Q: What is the target?

A: A lytic transglycosylase from Erwiniaceae, or possibly one domain of it. Enzymes of this family cut the peptidoglycan of bacterial cell walls.

Q: The binder is a 65-residue minibinder, and these are the starting sequences.

Target: MTSMKLCALALCFSSFAQADCFNVAGKAFGLSPILLKAIAIKESKLNPTAINQANRNRTEDVCMMQINSVHFSRLSQLGVTRKRLLSEPCVCVSTGAWVLHGLFRQYGRSWDTVGMYNTGPSPARQKLRLRYAREVERIYRVLQQEESDQQQTLVASR

Starting binder: MTVEEILNKVLGMIAKAYEDTGGQDPDAIDEAAIDAILVVEKLYRRGKITEDEFRWFVEQIRKAA

Structure prediction before any mutation:
């Protein structure tokens, strides 16, 4: 049957919007797009509408990057509402990059600081922080290896 | 690989994690789901599946976990 041939005439548009979100946010905050994607995979399995309301401190985490509601008052003042976080994947990704950027500025650029994205800096949570950091690093290394293989192919073709 | 073969592979990874742990280890289930996502992400990056297919596989992985 002819199902996919007719769809081709509609493909004058870019369908890489999600990959563009990680690249745009990474450039804006001086962060690796691969690192941002690894966090998105760990936090929500790339679910742009993820909502977690099981936090003990009565906060919630929303969207692909699991943005904590502690940020909502300040974000809303910047025009970044809860509604936008859940409906605009690039807003979610850029907000997550903003959070990670702040942590890197405060605590230094390390995997321990990446773990703080999940647990904050509390010494009482160090075991959980290290576990989260190791899993994000594992995802990052897999994604980085694929990027490196693609980069080698492009360099060889020049 | 066909769509059906890819789906069987990634859902099989999650099913094995359930079997191995008796469904009693949420972290192991989560790790298996992440590994399944990395399988389909690789296929997408290499041009073996479309973006729509990638998103569909990830949705099936989330449902299974």
């Amino acid at each position: 049957m002819t199902s996919m041939k007719l769809c081709a005439l509609a493909l004058c548009f870019s369908s890489f919007a999600q990959a563009d979100c990680f690249n745009v946010a990474g450039k804006a905050f001086g962060l690796s797009p691969i690192l941002l994607k690894a966090i998105a995979i760990k936090e929500s399995k790339l679910n742009p509408t993820a909502i977690n309301q099981a936090n003990r401190n009565r906060t919630e985490d929303v969207c692909m990057m699991q943005i904590n509601s502690v940020h909502f008052s300040r974000l809303s003042q910047l025009g970044v509402t809860r509604k936008r976080l859940l409906s605009e994947p690039c807003v979610c990704v850029s907000t997550g990059a903003w959070v990670l950027h702040g942590l890197f500025r405060q605590y230094g650029r390390s995997w321990d600081t990446v773990g703080m994205y999940n647990t904050g800096p509390s010494p009482a949570r160090q075991k959980l922080r290290l576990r989260y950091a190791r899993e994000v690093e594992r995802i990052y290394r897999v994604l980085q290896q694929e990027e490196s293989d693609q980069q080698q192919t492009l360099v060889a073709s020049r | 690989m066909t769509v059906e073969e890819i789906l069987n592979k990634v859902l099989g990874m999650i099913a094995k994690a359930y079997e191995d742990t008796g469904g009693q280890d949420p972290d192991a289930i989560d790790e298996a789901a992440i590994d399944a996502i990395l399988v389909v992400e690789k296929l997408y990056r290499r041009g073996k599946i479309t973006e729509d297919e990638f998103r569909w596989f990830v949705e099936q992985i989330r449902k299974a976990a």

Where does it sit?

A: On a mostly helical site. The target's I41, L46, I139, V142 and L143 offer nonpolar surface, bordered by its basic K37, K42, K45, R131 and R138 and its acidic E135 and E146. The binder's second helix lies across this surface, with some help from the third. Every structure and every effect on binding described here is computed, not measured.

Q: With the starting binder as the running best, how does I34K+K42L+R45T fare?

A: The modelled interface deteriorates sharply. The binder's I34 originally rests against target I41, K42 and I139, but the mutant docks elsewhere, with its K34 against target W98, H101 and G102. Its L42 and T45 also leave target E146 behind. A charge probably suits the nonpolar patch poorly, though any of the substitutions could contribute.

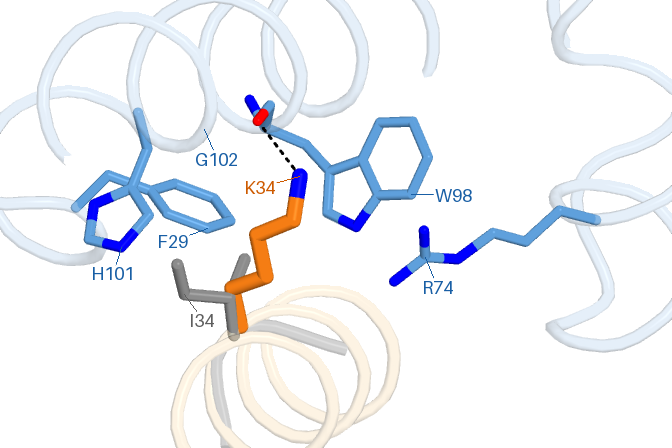
I34K near target W98, H101 and G102, with the old binder laid onto the new pose, the old side chain gray, the new one orange and target residues blue. These views use one predicted model apiece and draw its polar contacts as dashes; the text counts only contacts that most of the models share.

Q: What about I37F+R45G+R55K?

A: It comes out far behind in the prediction. The binder's F37 keeps the isoleucine's contacts with target I41 and K45 and adds L46, but nearby the binder's I34 loses target I41 and its L38 loses L143. Its G45 gives up target E146, while position 55 stays off the interface. The bulkier ring may disturb the helix's fit, and glycine may weaken the helix itself.

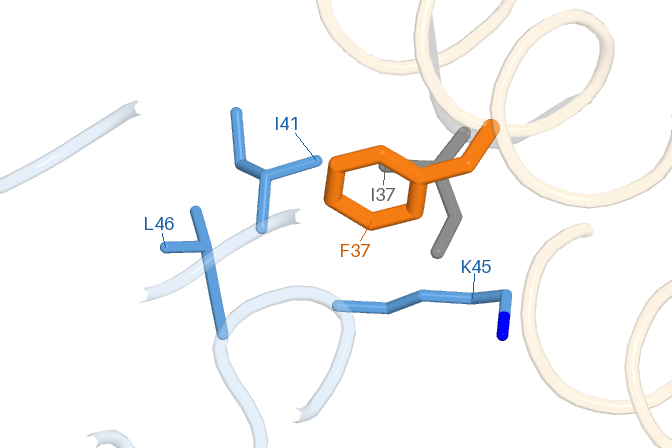
I37F beside target I41, K45 and L46.

Q: And D30F+E41Y+R45N?

A: This is predicted to be severely damaging. The mutant cannot be placed reliably, so its new contacts are unknown. It removes the acids that pair with target lysines, the binder's D30 with K42 and K45 and its E41 with K37. Aromatic rings cannot supply that charge.

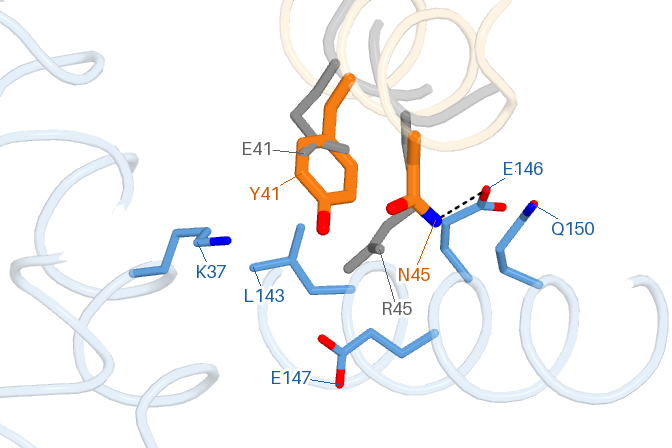
R45N+E41Y with target K37, L143 and E146.

Q: What does I34R+L38I+E51K do?

A: Predicted affinity falls steeply, and no dependable binding position emerges. The binder's I34 and L38 normally cover target I41, I139, V142 and L143, whereas its E51 is peripheral. Arginine brings charge to that greasy surface, next to target K42, which is a plausible cause.

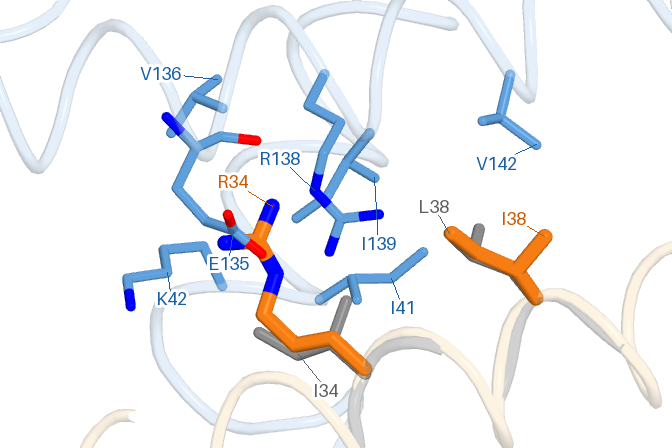
I34R+L38I near target I41, K42, I139 and V142, with the mutant laid onto the earlier pose.

Q: How does D35A+L38F+R62I compare?

A: It is far inferior by the score, with its docking uncertain. The binder gives up D35's salt bridge to target R138 and R62's hydrogen bond to the backbone of target K45, while enlarging the side chain facing V142 and L143. Neither alanine nor isoleucine can replace those polar links.

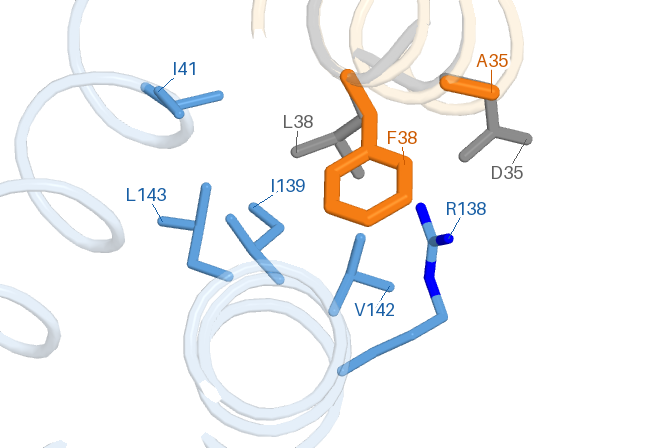
L38F+D35A near target R138, V142 and L143, with the mutant laid onto the earlier pose.

Q: And E31N+L38A+E41M?

A: The modelled interface deteriorates badly, leaving no trustworthy pose. Asparagine removes the like-charge pairing of binder E31 with target E135. However, alanine is probably too short to cover target V142 and L143 as leucine does, and methionine cannot form a salt bridge with target K37.

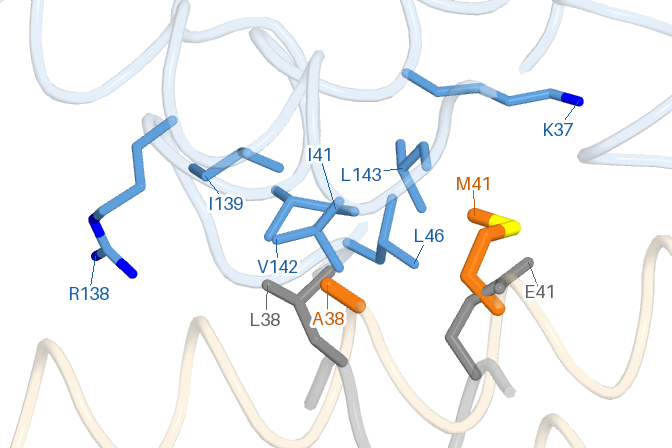
E41M+L38A with target K37, V142 and L143.

Q: What happens with A33P+Y44F?

A: The pair comes out behind in the prediction. The binder's P33 touches target K45 just as alanine does, and neither residue at binder position 44 holds a lasting contact. The contacts don't explain the loss, although proline lacks a backbone hydrogen-bond donor and may strain the helix.

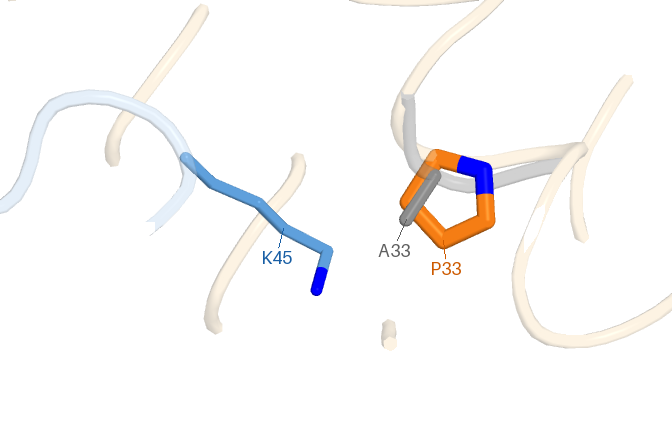
A33P beside target K45.

Q: How about D35E+V39I+E51F?

A: Predicted affinity falls. The binder's E35 preserves the salt bridge to target R138, and position 39 remains off the interface. Its F51 lies against target Q18 and A19, where glutamate only grazes S15 and Q18. Nothing in these contacts accounts for the decline.

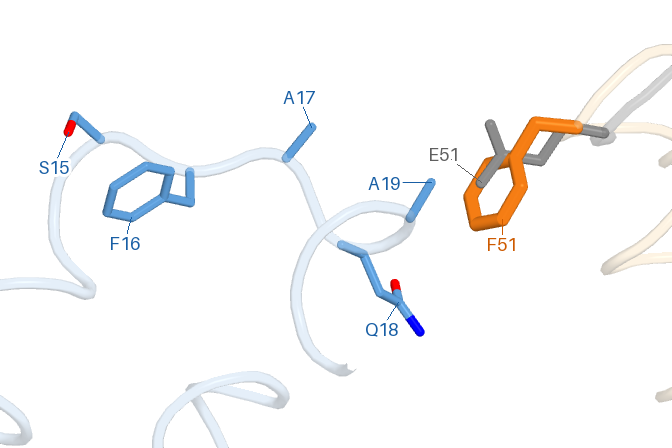
E51F near target S15, Q18 and A19.

Q: What does E31R+R45S do?

A: The modelled interface improves, and this mutant becomes the running best. The binder's E31 sits close to the like-charged target E135; R31 removes that repulsion and lies along target R138, despite their shared positive charge. The binder's S45 hydrogen-bonds to target E146, which the arginine merely leans against, while its D27 loses the salt bridge to target R131. Either substitution could be responsible for the gain.

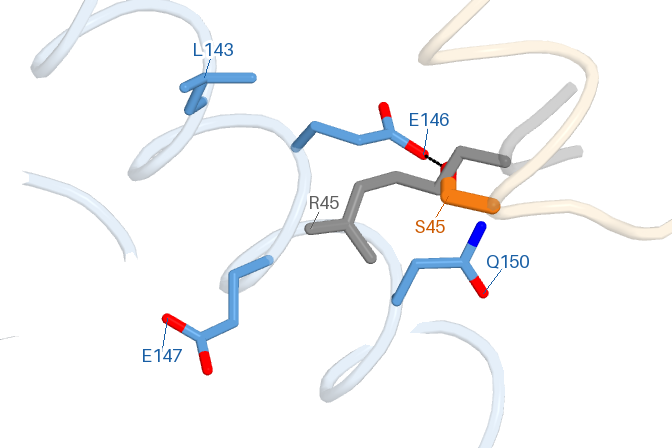
R45S with target L143, E146 and Q150.

Q: On that background, how does D27E+I37V+E41V fare?

A: It is inferior by the score. The binder's longer E27 restores a bridge to target R131, and its V37 still meets target K45. But its V41 only brushes target K37, L46 and L143, giving up the bridge to K37, and its F54 leaves target L46. The regained bridge seems not to offset the other changes.

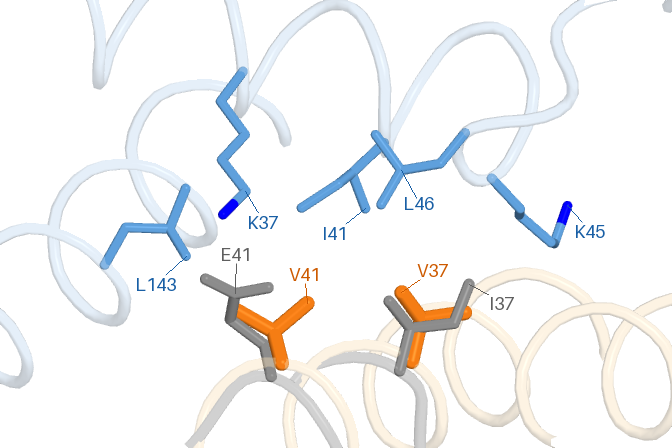
I37V+E41V with target K37, K45, L46 and L143.

Q: And L38F+E41D+R62Y?

A: This is predicted to be tolerated, about level with the running best, which stays. The binder's F38 adds target I139 to V142 and L143, and its D41 keeps the bridge to target K37. Its Y62 trades the backbone hydrogen bond for contact with target S44, N47 and A50, while its S45 loses the bond to target E146. Gains and losses may cancel.

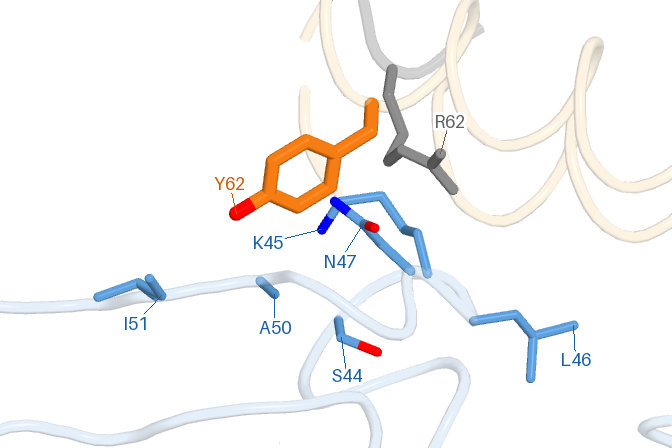
R62Y beside target S44, N47 and A50.

Q: What about D30Y+I34D+S45H?

A: Predicted affinity falls a long way. The binder shifts, and none of the new side chains keeps a stable hold on the target. Gone are the bridges to target K42 and K45, the cover over I41 and I139, and the hydrogen bond to E146. As with lysine and arginine, a charge at binder position 34 probably conflicts with its nonpolar surroundings.

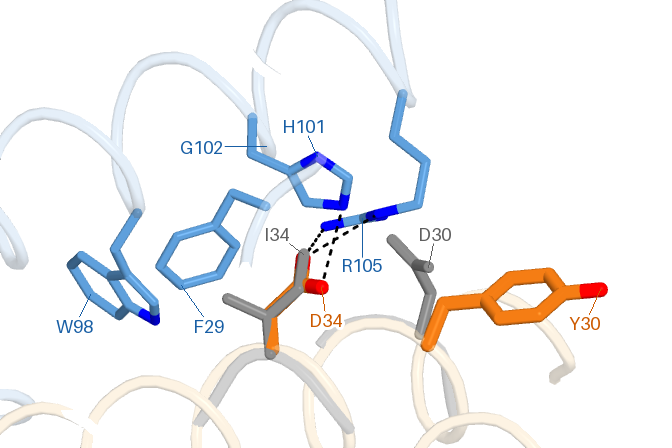
I34D+D30Y near target W98, H101 and R105, with the old binder laid onto the new pose.

Q: How does D27E+E41V do?

A: It comes out behind in the prediction. Again the binder's E27 bridges to target R131, while its V41 only skims target K37 and L143. Binder I37 is intact here, so I37V is not needed for a decline, but the effects of these two substitutions remain entangled.

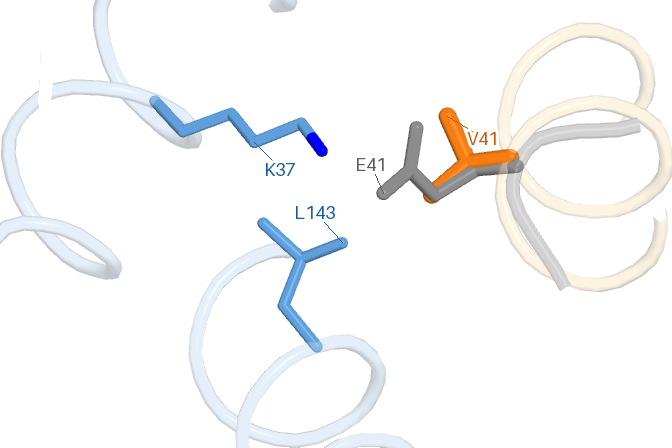
E41V with target K37 and L143.

Q: And L38F+E41Q?

A: The modelled interface deteriorates greatly. The pose moves, the binder's F38 reaches target I139 and V142 but misses L143, and its I34 loses target K42. Its Q41 offers target K37 a hydrogen bond in place of a salt bridge. Since F38 also appears in a tolerated mutant, its fit seems to depend on the accompanying substitutions.

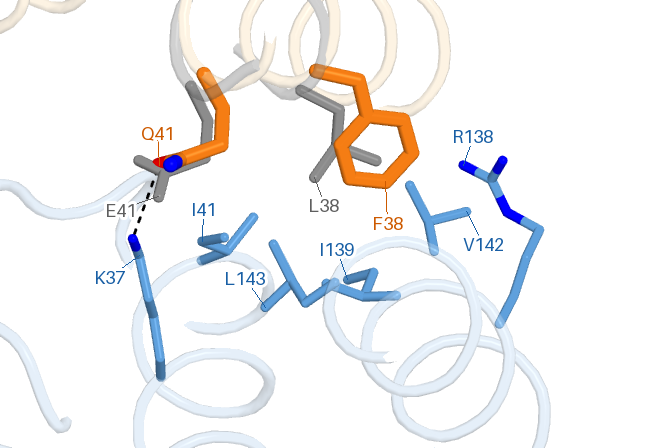
L38F+E41Q with target K37, I139, V142 and L143.

Q: What comes of D30G+K42P+R46E?

A: It is predicted to be highly damaging, and the binder finds no convincing placement. Glycine removes the bridges to target K42 and K45. Proline interrupts the binder's helix where its own K42 meets target E146, and R46E turns a partner of E146 into a like charge. Any of these could be costly.

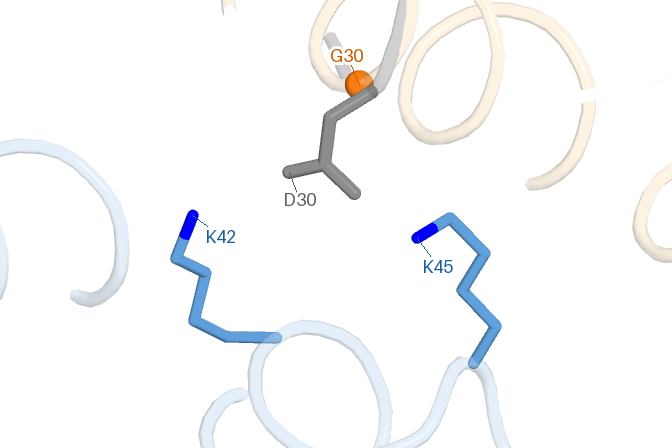
D30G near target K42 and K45, with the mutant laid onto the earlier pose.

Q: How about L38F+R62E?

A: The mutant is much inferior by the score, and its position is unresolved. Glutamate cannot donate the hydrogen bond that binder R62 gives to the backbone of target K45. Tyrosine also loses that bond in the tolerated F38 mutant, but its broad contact with the target may compensate in a way glutamate cannot.

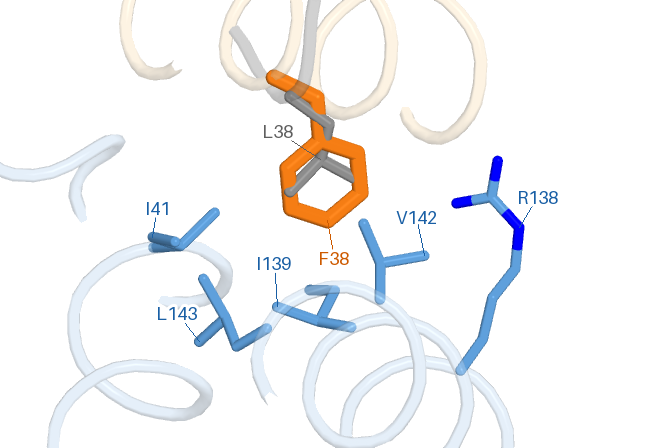
L38F with target I139, V142 and L143.

Q: And D35W+R62S?

A: Predicted affinity falls sharply. The binder's W35 only grazes target R138, losing the salt bridge, and its R31 leaves R138 too. Its short S62 hardly reaches target N47 and loses K45. New contacts from binder I37 to target L46 and binder S45 to target Q150 apparently cannot make up the difference.

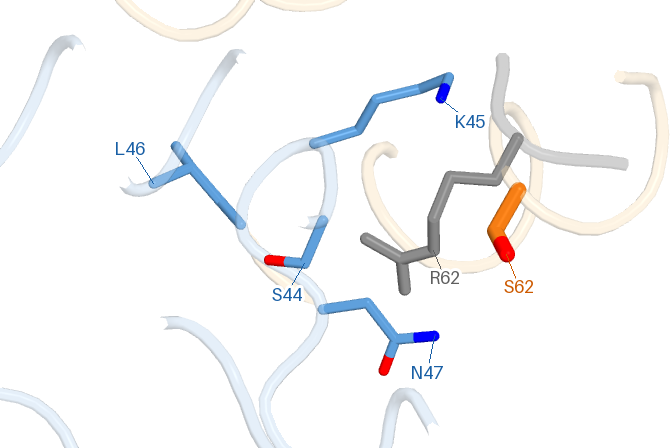
R62S beside target K45 and N47.

Q: What does E41V+Y44H+F57L do?

A: It comes out ahead in the prediction and becomes the running best. The contacts don't show why: the binder's V41 gives up the bridge to target K37 for glancing contacts, its F54 leaves target L46, and positions 44 and 57 have no lasting target contact before or after. Because E41V also occurs in losing mutants, D27E may be the liability there, or Y44H and F57L may help here through the binder's own fold.

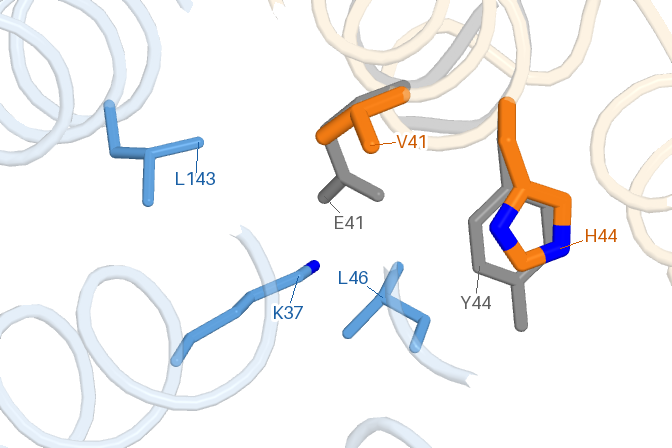
E41V+Y44H with target K37, L46 and L143.

Q: And R46H+R55F?

A: The modelled interface deteriorates markedly. The binder's R46 lies against target E146 and forms a salt bridge, whereas H46 keeps only a hydrogen bond. Its F55 gains contact with target Q18, and its S45 settles against E146. Losing the charge pair is a likely cause, though the substitutions are not separated.

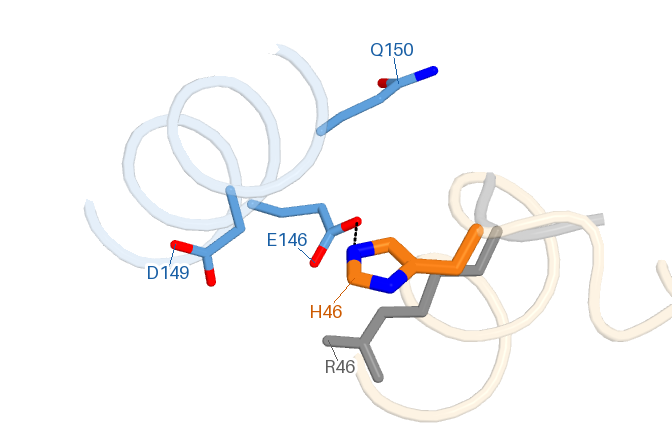
R46H with target E146, D149 and Q150.

Q: Which design is best overall?

A: The one carrying E31R+R45S and E41V+Y44H+F57L. It is superior to the start by the score, with a confidently modelled interface in which binder R31 now forms a salt bridge with target E135.

Final binder: MTVEEILNKVLGMIAKAYEDTGGQDPDAIDRAAIDAILVVVKLHSRGKITEDEFRWLVEQIRKAA

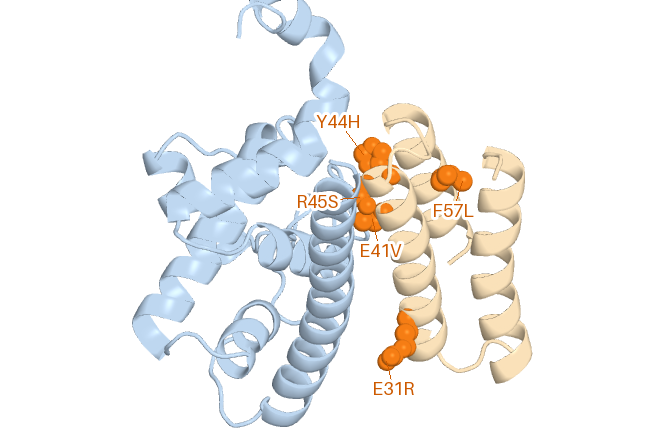
The final complex, with the target pale blue, the binder pale orange and side chains that differ from the start as orange spheres.

Q: What does this target want from a binder?

A: The predictions favor a helix with a nonpolar center and matched charges around it. Binder I34, I37 and L38 cover target I41, I139, V142 and L143. Aliphatic side chains look safest there, and phenylalanine at 38 is tolerated in only one combination.

Around that center, they favor binder acids at 30 and 35, facing target K42, K45 and R138, and arginines at 31 and 46, facing target E135 and E146. The binder's K42 and its small, polar S45 also meet E146, while its R62 reaches the backbone of target K45. Bridges to target K37 and R131 appear dispensable.

They disfavor a charge at binder position 34, losing the charges at 30, 35 or 46, serine, isoleucine or glutamate at 62, and proline or glycine in the contact helix. Every mutant combines substitutions, so each of these preferences is an inference.